The target is a DUF4258 domain-containing protein, and the binder is a nanobody (VHH) of 122 residues. The site is formed mainly by target strands and loops, with a small contribution from a helix. All structures and outcomes described here come from computation rather than measurement.

The target sequence is: MIYFQVKTPLGFFVSTTRAYWNRIITLKHPSMRGSEDNVQKTLSYPDEIRRSRQDKNVLLFYKRYGSIFICVVIRWHNNRGFIITTYKTTKIKEGESIWQK

The starting nanobody is: QVQLQESGGGLVQAGGSLRLSCAVSGSFLFINNMGWYRQAPGKQREFVASINFLGNTEYRDSVKGRFTISRDNAKNTVYLQMNSLKPEDTAVYYCNAKIVPSRRNPDLYEYWGQGTQVTVSS

Structure prediction before any mutation:
């Protein structure tokens, strides 16, 4: 069951389920609890999108929020994206830039 | 405002090779997918090959192993290398692209070139 879905500037939708979002905030990155609106804004209005050098179907969406960035990591398949993970970071280090604001 | 310009068509003998090019110009935000379709006289337009922004390719079964699609993102250009050409490959080849034209409307729009003639003689 889809929890939320947003259109990205690359012309496809990205979604997550409530179960998978709960897994992110309980097991992977508890600091992202309550950040659903910022995750959605990061996917809709990123500052930069990068493609993973390790998996060509993985994209990293970055948006600055004050002194930090939110990174939303998605897997692309059949012109749809699914959130793999999301976290806060101070640096953008990974991937090849494919889109900039 | 977006324009697709094909080149590289022509007359070639069976077994020969041609390379088609299609350049995208004008005002746009992002090119999601590019590809080639073809239409022979009296037939419906048919898919030939496509390549998306991640480099994933698809081919019509009848051209697999003979045709190769590639993309130069810096030049906004797609190429179709056509080897081992057969008379049944004779058609007008159309460039196709799916493009996000602006930030205000981040939907994909489909654009077509005017086509280039490929004729394969026996």

Residues are numbered sequentially along each chain, not by an antibody scheme. In the starting model, binder Phe53 of CDR2 lies against a hydrophobic patch of target Leu10, Phe12, Leu59, Trp76 and Ile98, while CDR1 and CDR3 also meet at Leu10. Each trial modifies the reference, meaning the best design so far, and is compared with it.

Trial 1 makes the substitution L54N in CDR2, where binder Leu54 rests against target Arg51 and Trp76. The variant ranks far worse. It cannot be placed reliably on the target, plausibly because a polar amide is a poor replacement for leucine against an indole ring and the aliphatic stem of arginine.

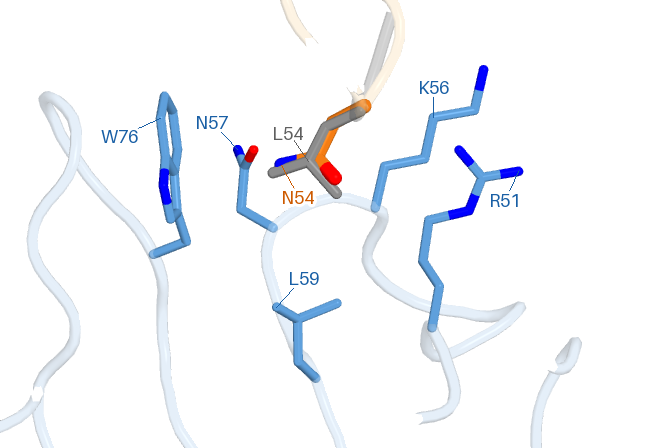
L54N is laid onto the earlier design's pose, with the old side chain in gray, the new one in orange, and target residues including Arg51 and Trp76 in blue. In every panel, a dashed line is a polar contact in that particular model; only those that persist from model to model count as bonds in the text.

Trial 2 combines F30L, at a CDR1 residue touching target Leu10, with L54M beside target Arg51 and Trp76. Predicted binding is greatly reduced, and no dependable complex emerges. Both substitutions keep hydrophobic character, which suggests that shape matters at one position or both.

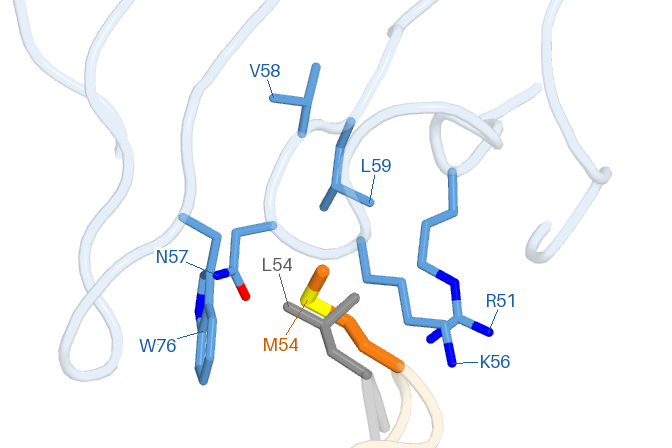
L54M is shown near target Arg51, Leu59 and Trp76.

In trial 3, N32Y replaces a CDR1 asparagine that hydrogen bonds to the backbone of target Leu10. The calculation strongly disfavors it and leaves the binder's position uncertain. A long aromatic side chain probably cannot reproduce the bond made by a short amide, and may crowd the target loop.

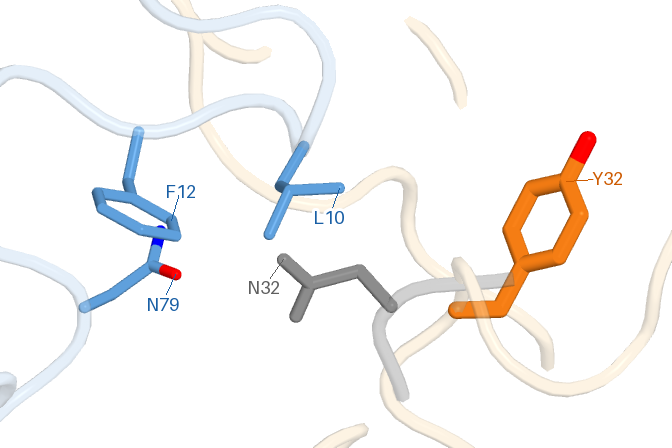
N32Y is superimposed on the earlier pose beside target Leu10, Phe12 and Asn79.

Trial 4 pairs F30L with L108I in CDR3, altering side chains that lie on target Leu10 and Gly11, respectively. This design is far inferior by the score and has no well-defined binding geometry. F30L is shared with trial 2, which casts suspicion on the loss of the ring, although neither trial isolates it.

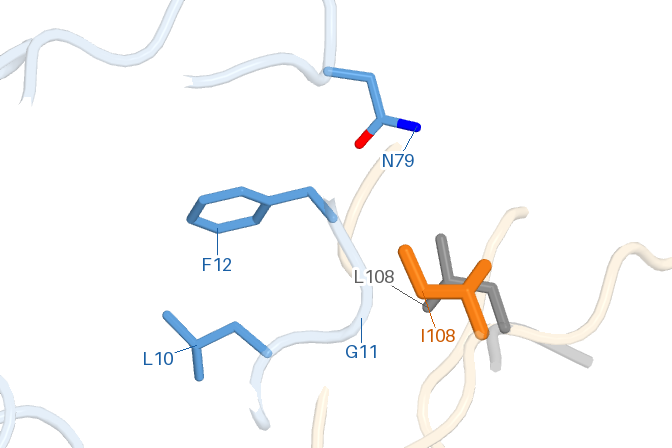
L108I appears with target Leu10, Gly11, Phe12 and Asn79.

Trial 5 introduces V100T and L108T in CDR3, where binder Val100 contacts target Leu10 and binder Leu108 covers target Gly11. The pair is predicted to be very harmful. No reliable contacts can be assigned, but placing hydroxyl groups in nonpolar packing is a possible cause at either position.

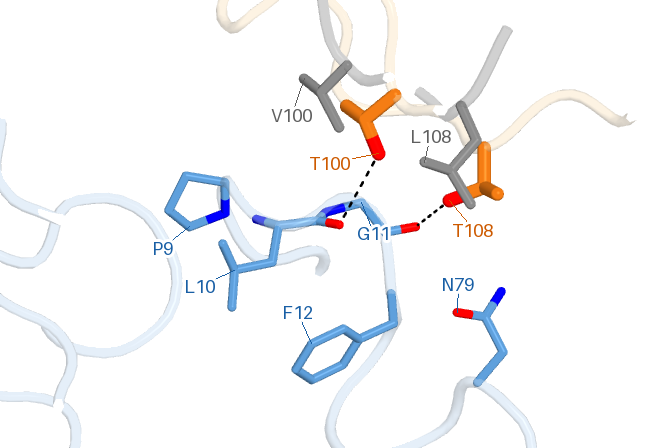
V100T and L108T are drawn with target Pro9, Leu10, Gly11 and Phe12.

Trial 6 tests L54V, shortening the side chain that meets target Arg51 and Trp76. It ranks much worse, and the model settles on no trustworthy arrangement. Together with L54N, this implies that the position needs the reach and shape of leucine as well as its hydrophobicity.

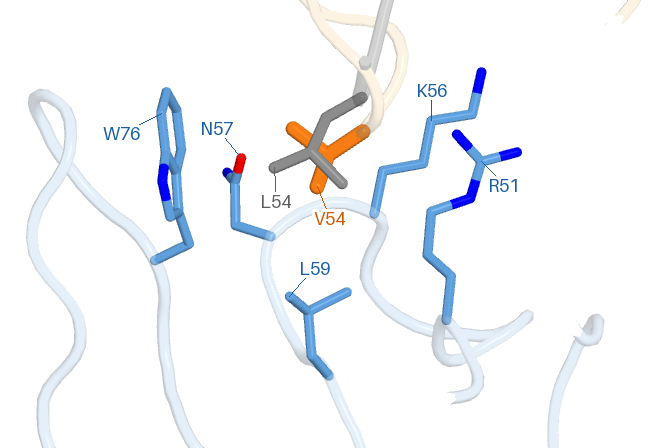
L54V is shown among target Arg51, Asn57, Leu59 and Trp76.

In trial 7, L108P alone replaces the binder leucine lying over target Gly11. Predicted binding is sharply reduced, with no secure placement of the nanobody. Proline restricts the backbone and lacks an amide hydrogen, so it may distort CDR3 in addition to removing the leucine contact.

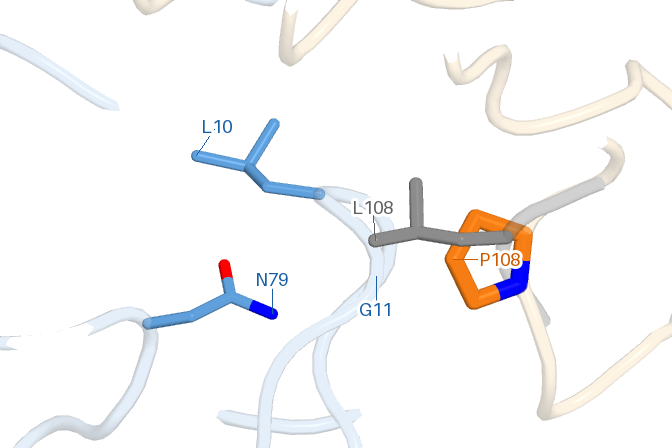
L108P is overlaid on the earlier pose next to target Leu10, Gly11 and Asn79.

Trial 8 makes L54F, beside target Arg51 and Trp76, and R103W, at a CDR3 arginine lying along target Trp99 and Lys101. The combination is heavily disfavored by the calculation. The complex is too uncertain to interpret, and either aromatic group could be too bulky for its surroundings.

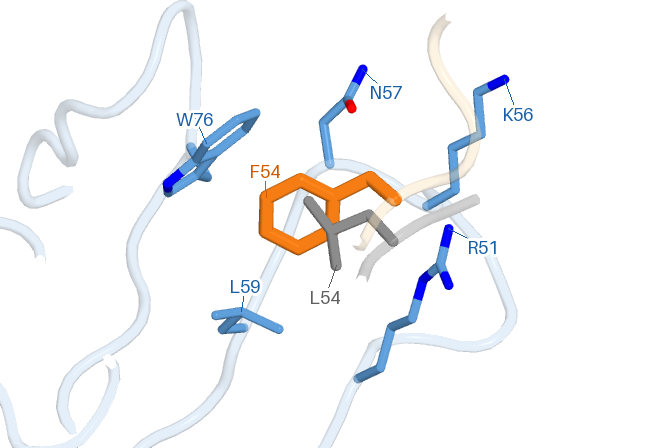
L54F is pictured with target Arg51, Leu59 and Trp76.

Trial 9 applies N56F to a CDR2 residue hydrogen bonded to target Asn57. The result is inferior by the score. Binder Phe56 lies against target Asn57 and Trp76, and binder Leu54 gains a backbone hydrogen bond to target Arg51. These additions apparently do not offset the cost of a large ring at a partly polar spot.

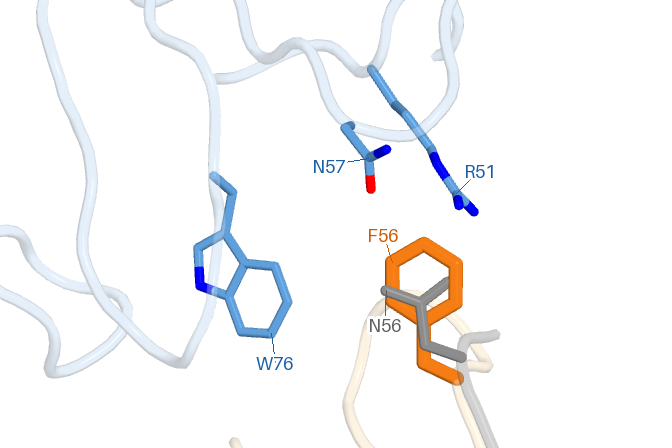
N56F is shown with target Arg51, Asn57 and Trp76.

Trial 10 places two acidic residues in CDR2 through N52D and G55D. Binder Asn52 only grazes target Trp76, and binder Gly55 has no persistent partner. Predicted binding is essentially unchanged, so the starting design remains the reference. Binder Asp52 still just brushes the tryptophan, while Asp55 forms a salt bridge with target Arg51. Binder Arg71 now also lies near that arginine, and either this repulsion or a cost of Asp52 may cancel the bridge's benefit.

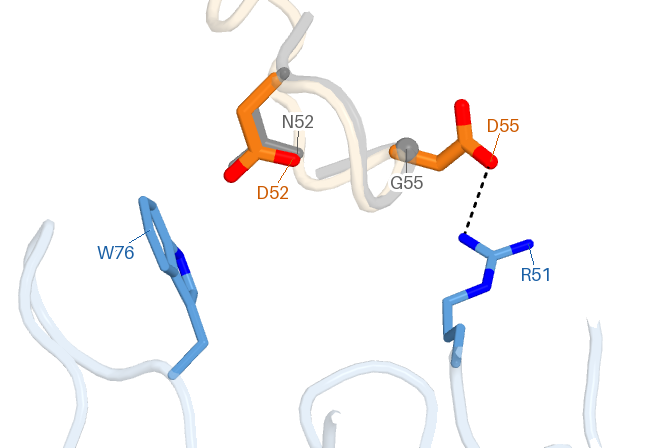
N52D and G55D are drawn beside target Arg51 and Trp76.

Trial 11 changes CDR3 by R103H and P106Y, where the arginine contacts target Trp99 and Lys101 and the proline contacts target Lys7. The variant ranks better and becomes the reference, carrying both substitutions forward. Binder His103 holds no stable contact here, but Tyr106 spreads across target Lys7, Thr8, Pro9 and Ser44 and hydrogen bonds to the Ser44 backbone. Binder Leu29 also meets target Pro9, and binder Leu54 gains a backbone bond to target Arg51. The tyrosine's broad face and hydroxyl offer a likely explanation, though its effect is not separated from that of R103H.

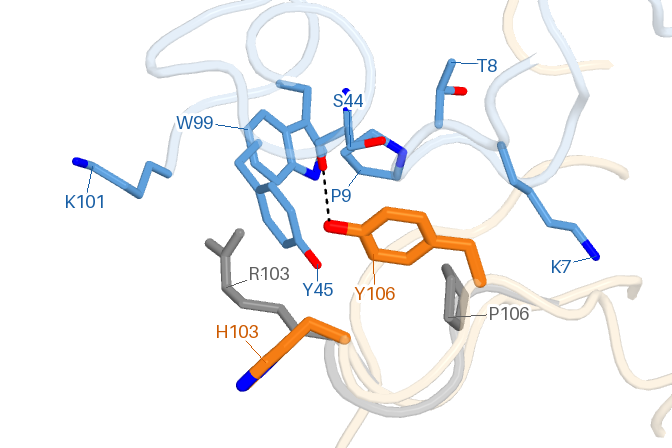
R103H and P106Y appear with target Lys7, Thr8, Pro9, Ser44, Trp99 and Lys101.

Trial 12 combines F30Y, at the contact with target Leu10, and Y106A, at the contact with target Lys7, Thr8, Pro9 and Ser44. Together they are predicted to be severely harmful, and the binder's orientation becomes unreliable. Losing the tyrosine probably contributes, but the starting design forms an interface without it, so the new hydroxyl at position 30 or the alanine itself may also matter.

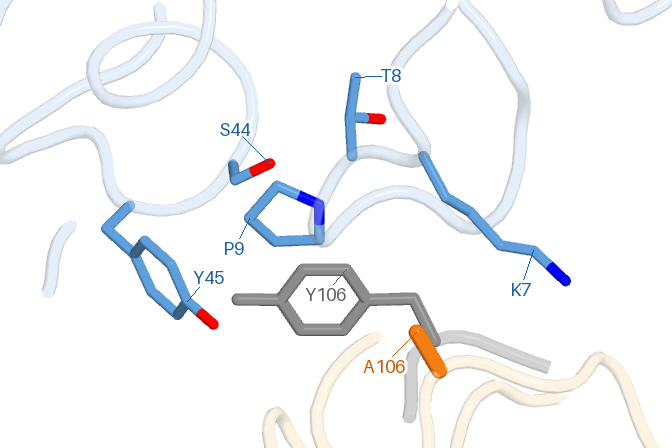
Y106A is laid onto the earlier pose near target Lys7, Thr8, Pro9 and Ser44.

Trial 13 makes G55D alone, at the CDR2 glycine that has no lasting target contact. The calculation favors it, and it is kept in the new reference. Binder Asp55 forms a salt bridge with target Arg51, and binder Asn56 regains its bond to target Asn57, while binder Leu29 loses its packing against target Pro9. Charge pairing is the probable benefit. The same bridge appears in trial 10, where N52D may have masked its value, although CDR3 also differs between the two designs.

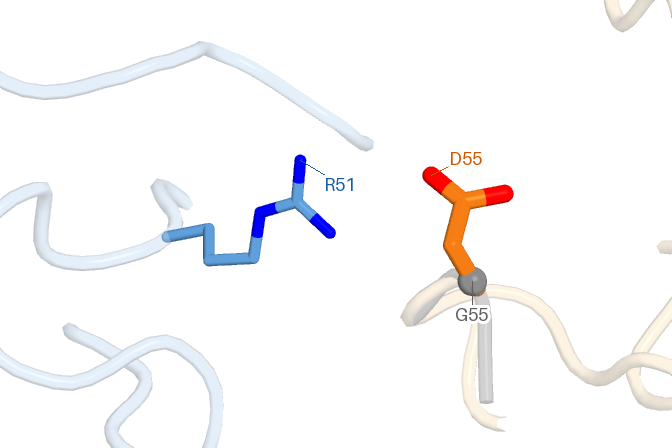
G55D is shown with target Arg51.

In trial 14, L108N puts an amide in place of the leucine on target Gly11. Predicted binding is reduced. Binder Asn108 hydrogen bonds to the backbone of that glycine, but the reference's bonds from binder Asn32 to target Asn79 and from binder Asn56 to target Asn57 disappear. The new polar contact seems a poor exchange for leucine packing, consistent with the other variants at this position.

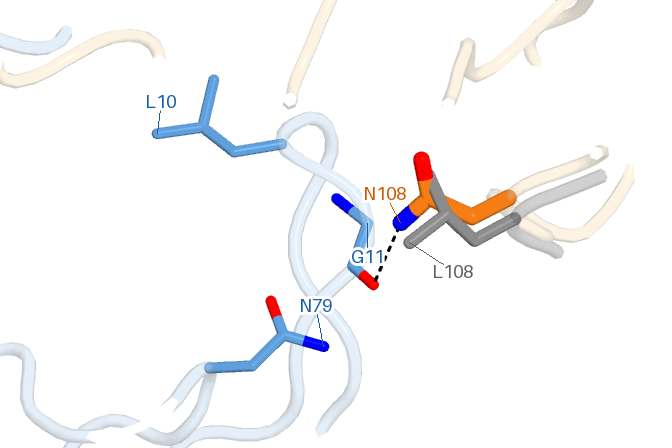
L108N is drawn next to target Leu10, Gly11 and Asn79.

Trial 15 joins L29S in CDR1 with N56G in CDR2. The leucine makes only glancing contact with target Pro9, and the asparagine hydrogen bonds to target Asn57. The design is superior by the score, and both substitutions pass into the reference. Binder Ser29 skims target Trp99, binder Gly56 has no consistent contact, and binder Val100 recovers its packing against target Leu10. The contacts at the substituted positions do not explain the gain. Smaller residues may let the loops settle more closely, but neither can be credited alone.

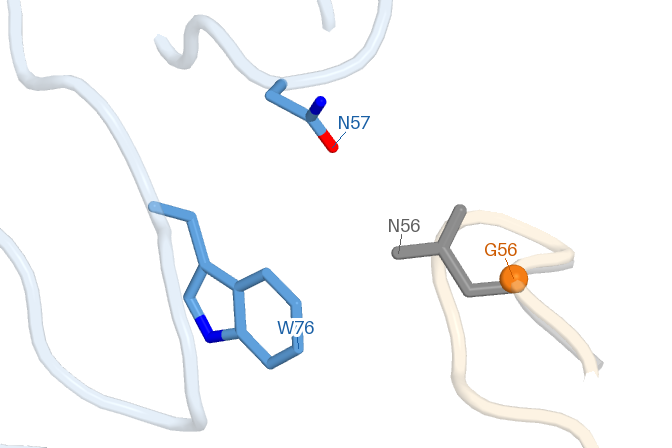
N56G appears beside target Asn57 and Trp76.

Trial 16 tests N52R, at a CDR2 asparagine that now sits against target Trp76. It ranks far worse, and no credible bound arrangement is found. Since the similarly sized aspartate is tolerated alongside G55D in trial 10, arginine's length or its positive charge is the likely difficulty.

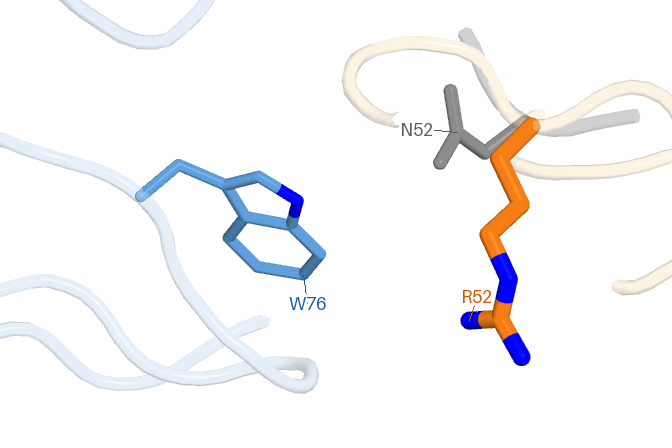
N52R is shown with target Trp76.

Trial 17 makes D107Y, replacing the CDR3 aspartate that forms a salt bridge with target Lys7. The substitution is predicted to be harmful and is not retained. Binder Tyr107 scarcely reaches the lysine, so the charge pair appears to be lost with little packing in return.

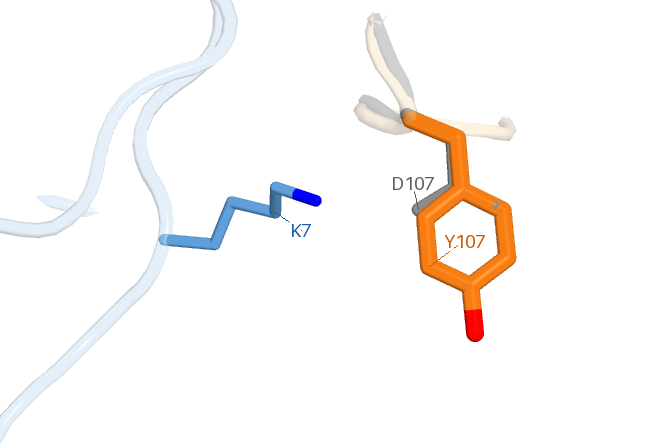
D107Y is pictured with target Lys7.

The best design overall is that of trial 15, which carries L29S, G55D, N56G, R103H and P106Y. It ranks far better than the starting nanobody, and its interface is predicted with confidence.

Its sequence is: QVQLQESGGGLVQAGGSLRLSCAVSGSFSFINNMGWYRQAPGKQREFVASINFLDGTEYRDSVKGRFTISRDNAKNTVYLQMNSLKPEDTAVYYCNAKIVPSHRNYDLYEYWGQGTQVTVSS

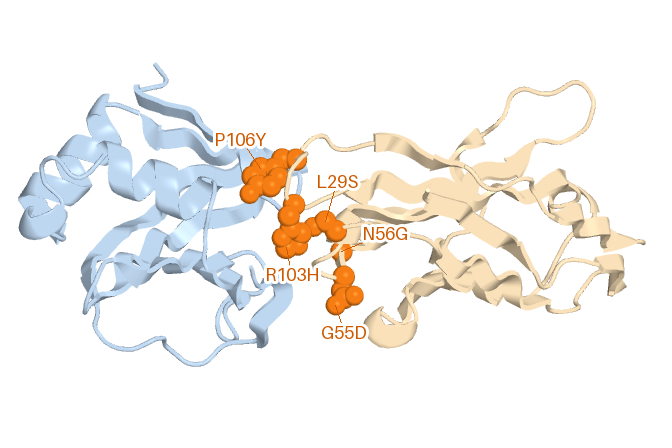
The whole final complex is shown with the target in pale blue, the binder in pale orange, and the side chains that differ from the start as orange spheres.

For this target, the predictions favor a closely fitted hydrophobic center. Binder Phe53, which is never varied, occupies the main patch, while binder Phe30 and Val100 meet target Leu10. Leucine is preferred at binder position 54, against target Arg51 and Trp76. Compact asparagines suit position 32, which bonds to the backbone of target Leu10 and to target Asn79, and position 52, beside target Trp76. Leucine is also preferred at position 108, although it is not among the final model's main contacts.

Around this center, the calculation favors acidic residues at binder positions 55 and 107, opposite target Arg51 and Lys7. It also favors a tyrosine at 106 that reaches target Ser44, introduced together with His103, which rests on target Trp99 and Lys101 in the final model. Small residues at 29 and 56 are likewise supported only as a pair. The predictions argue against large side chains at 32, 52 and 56, shorter or polar ones at 54, proline or polar ones at 108, and removal of the charge at 107. Replacing Phe30 also looks unfavorable, though that evidence comes only from combined substitutions.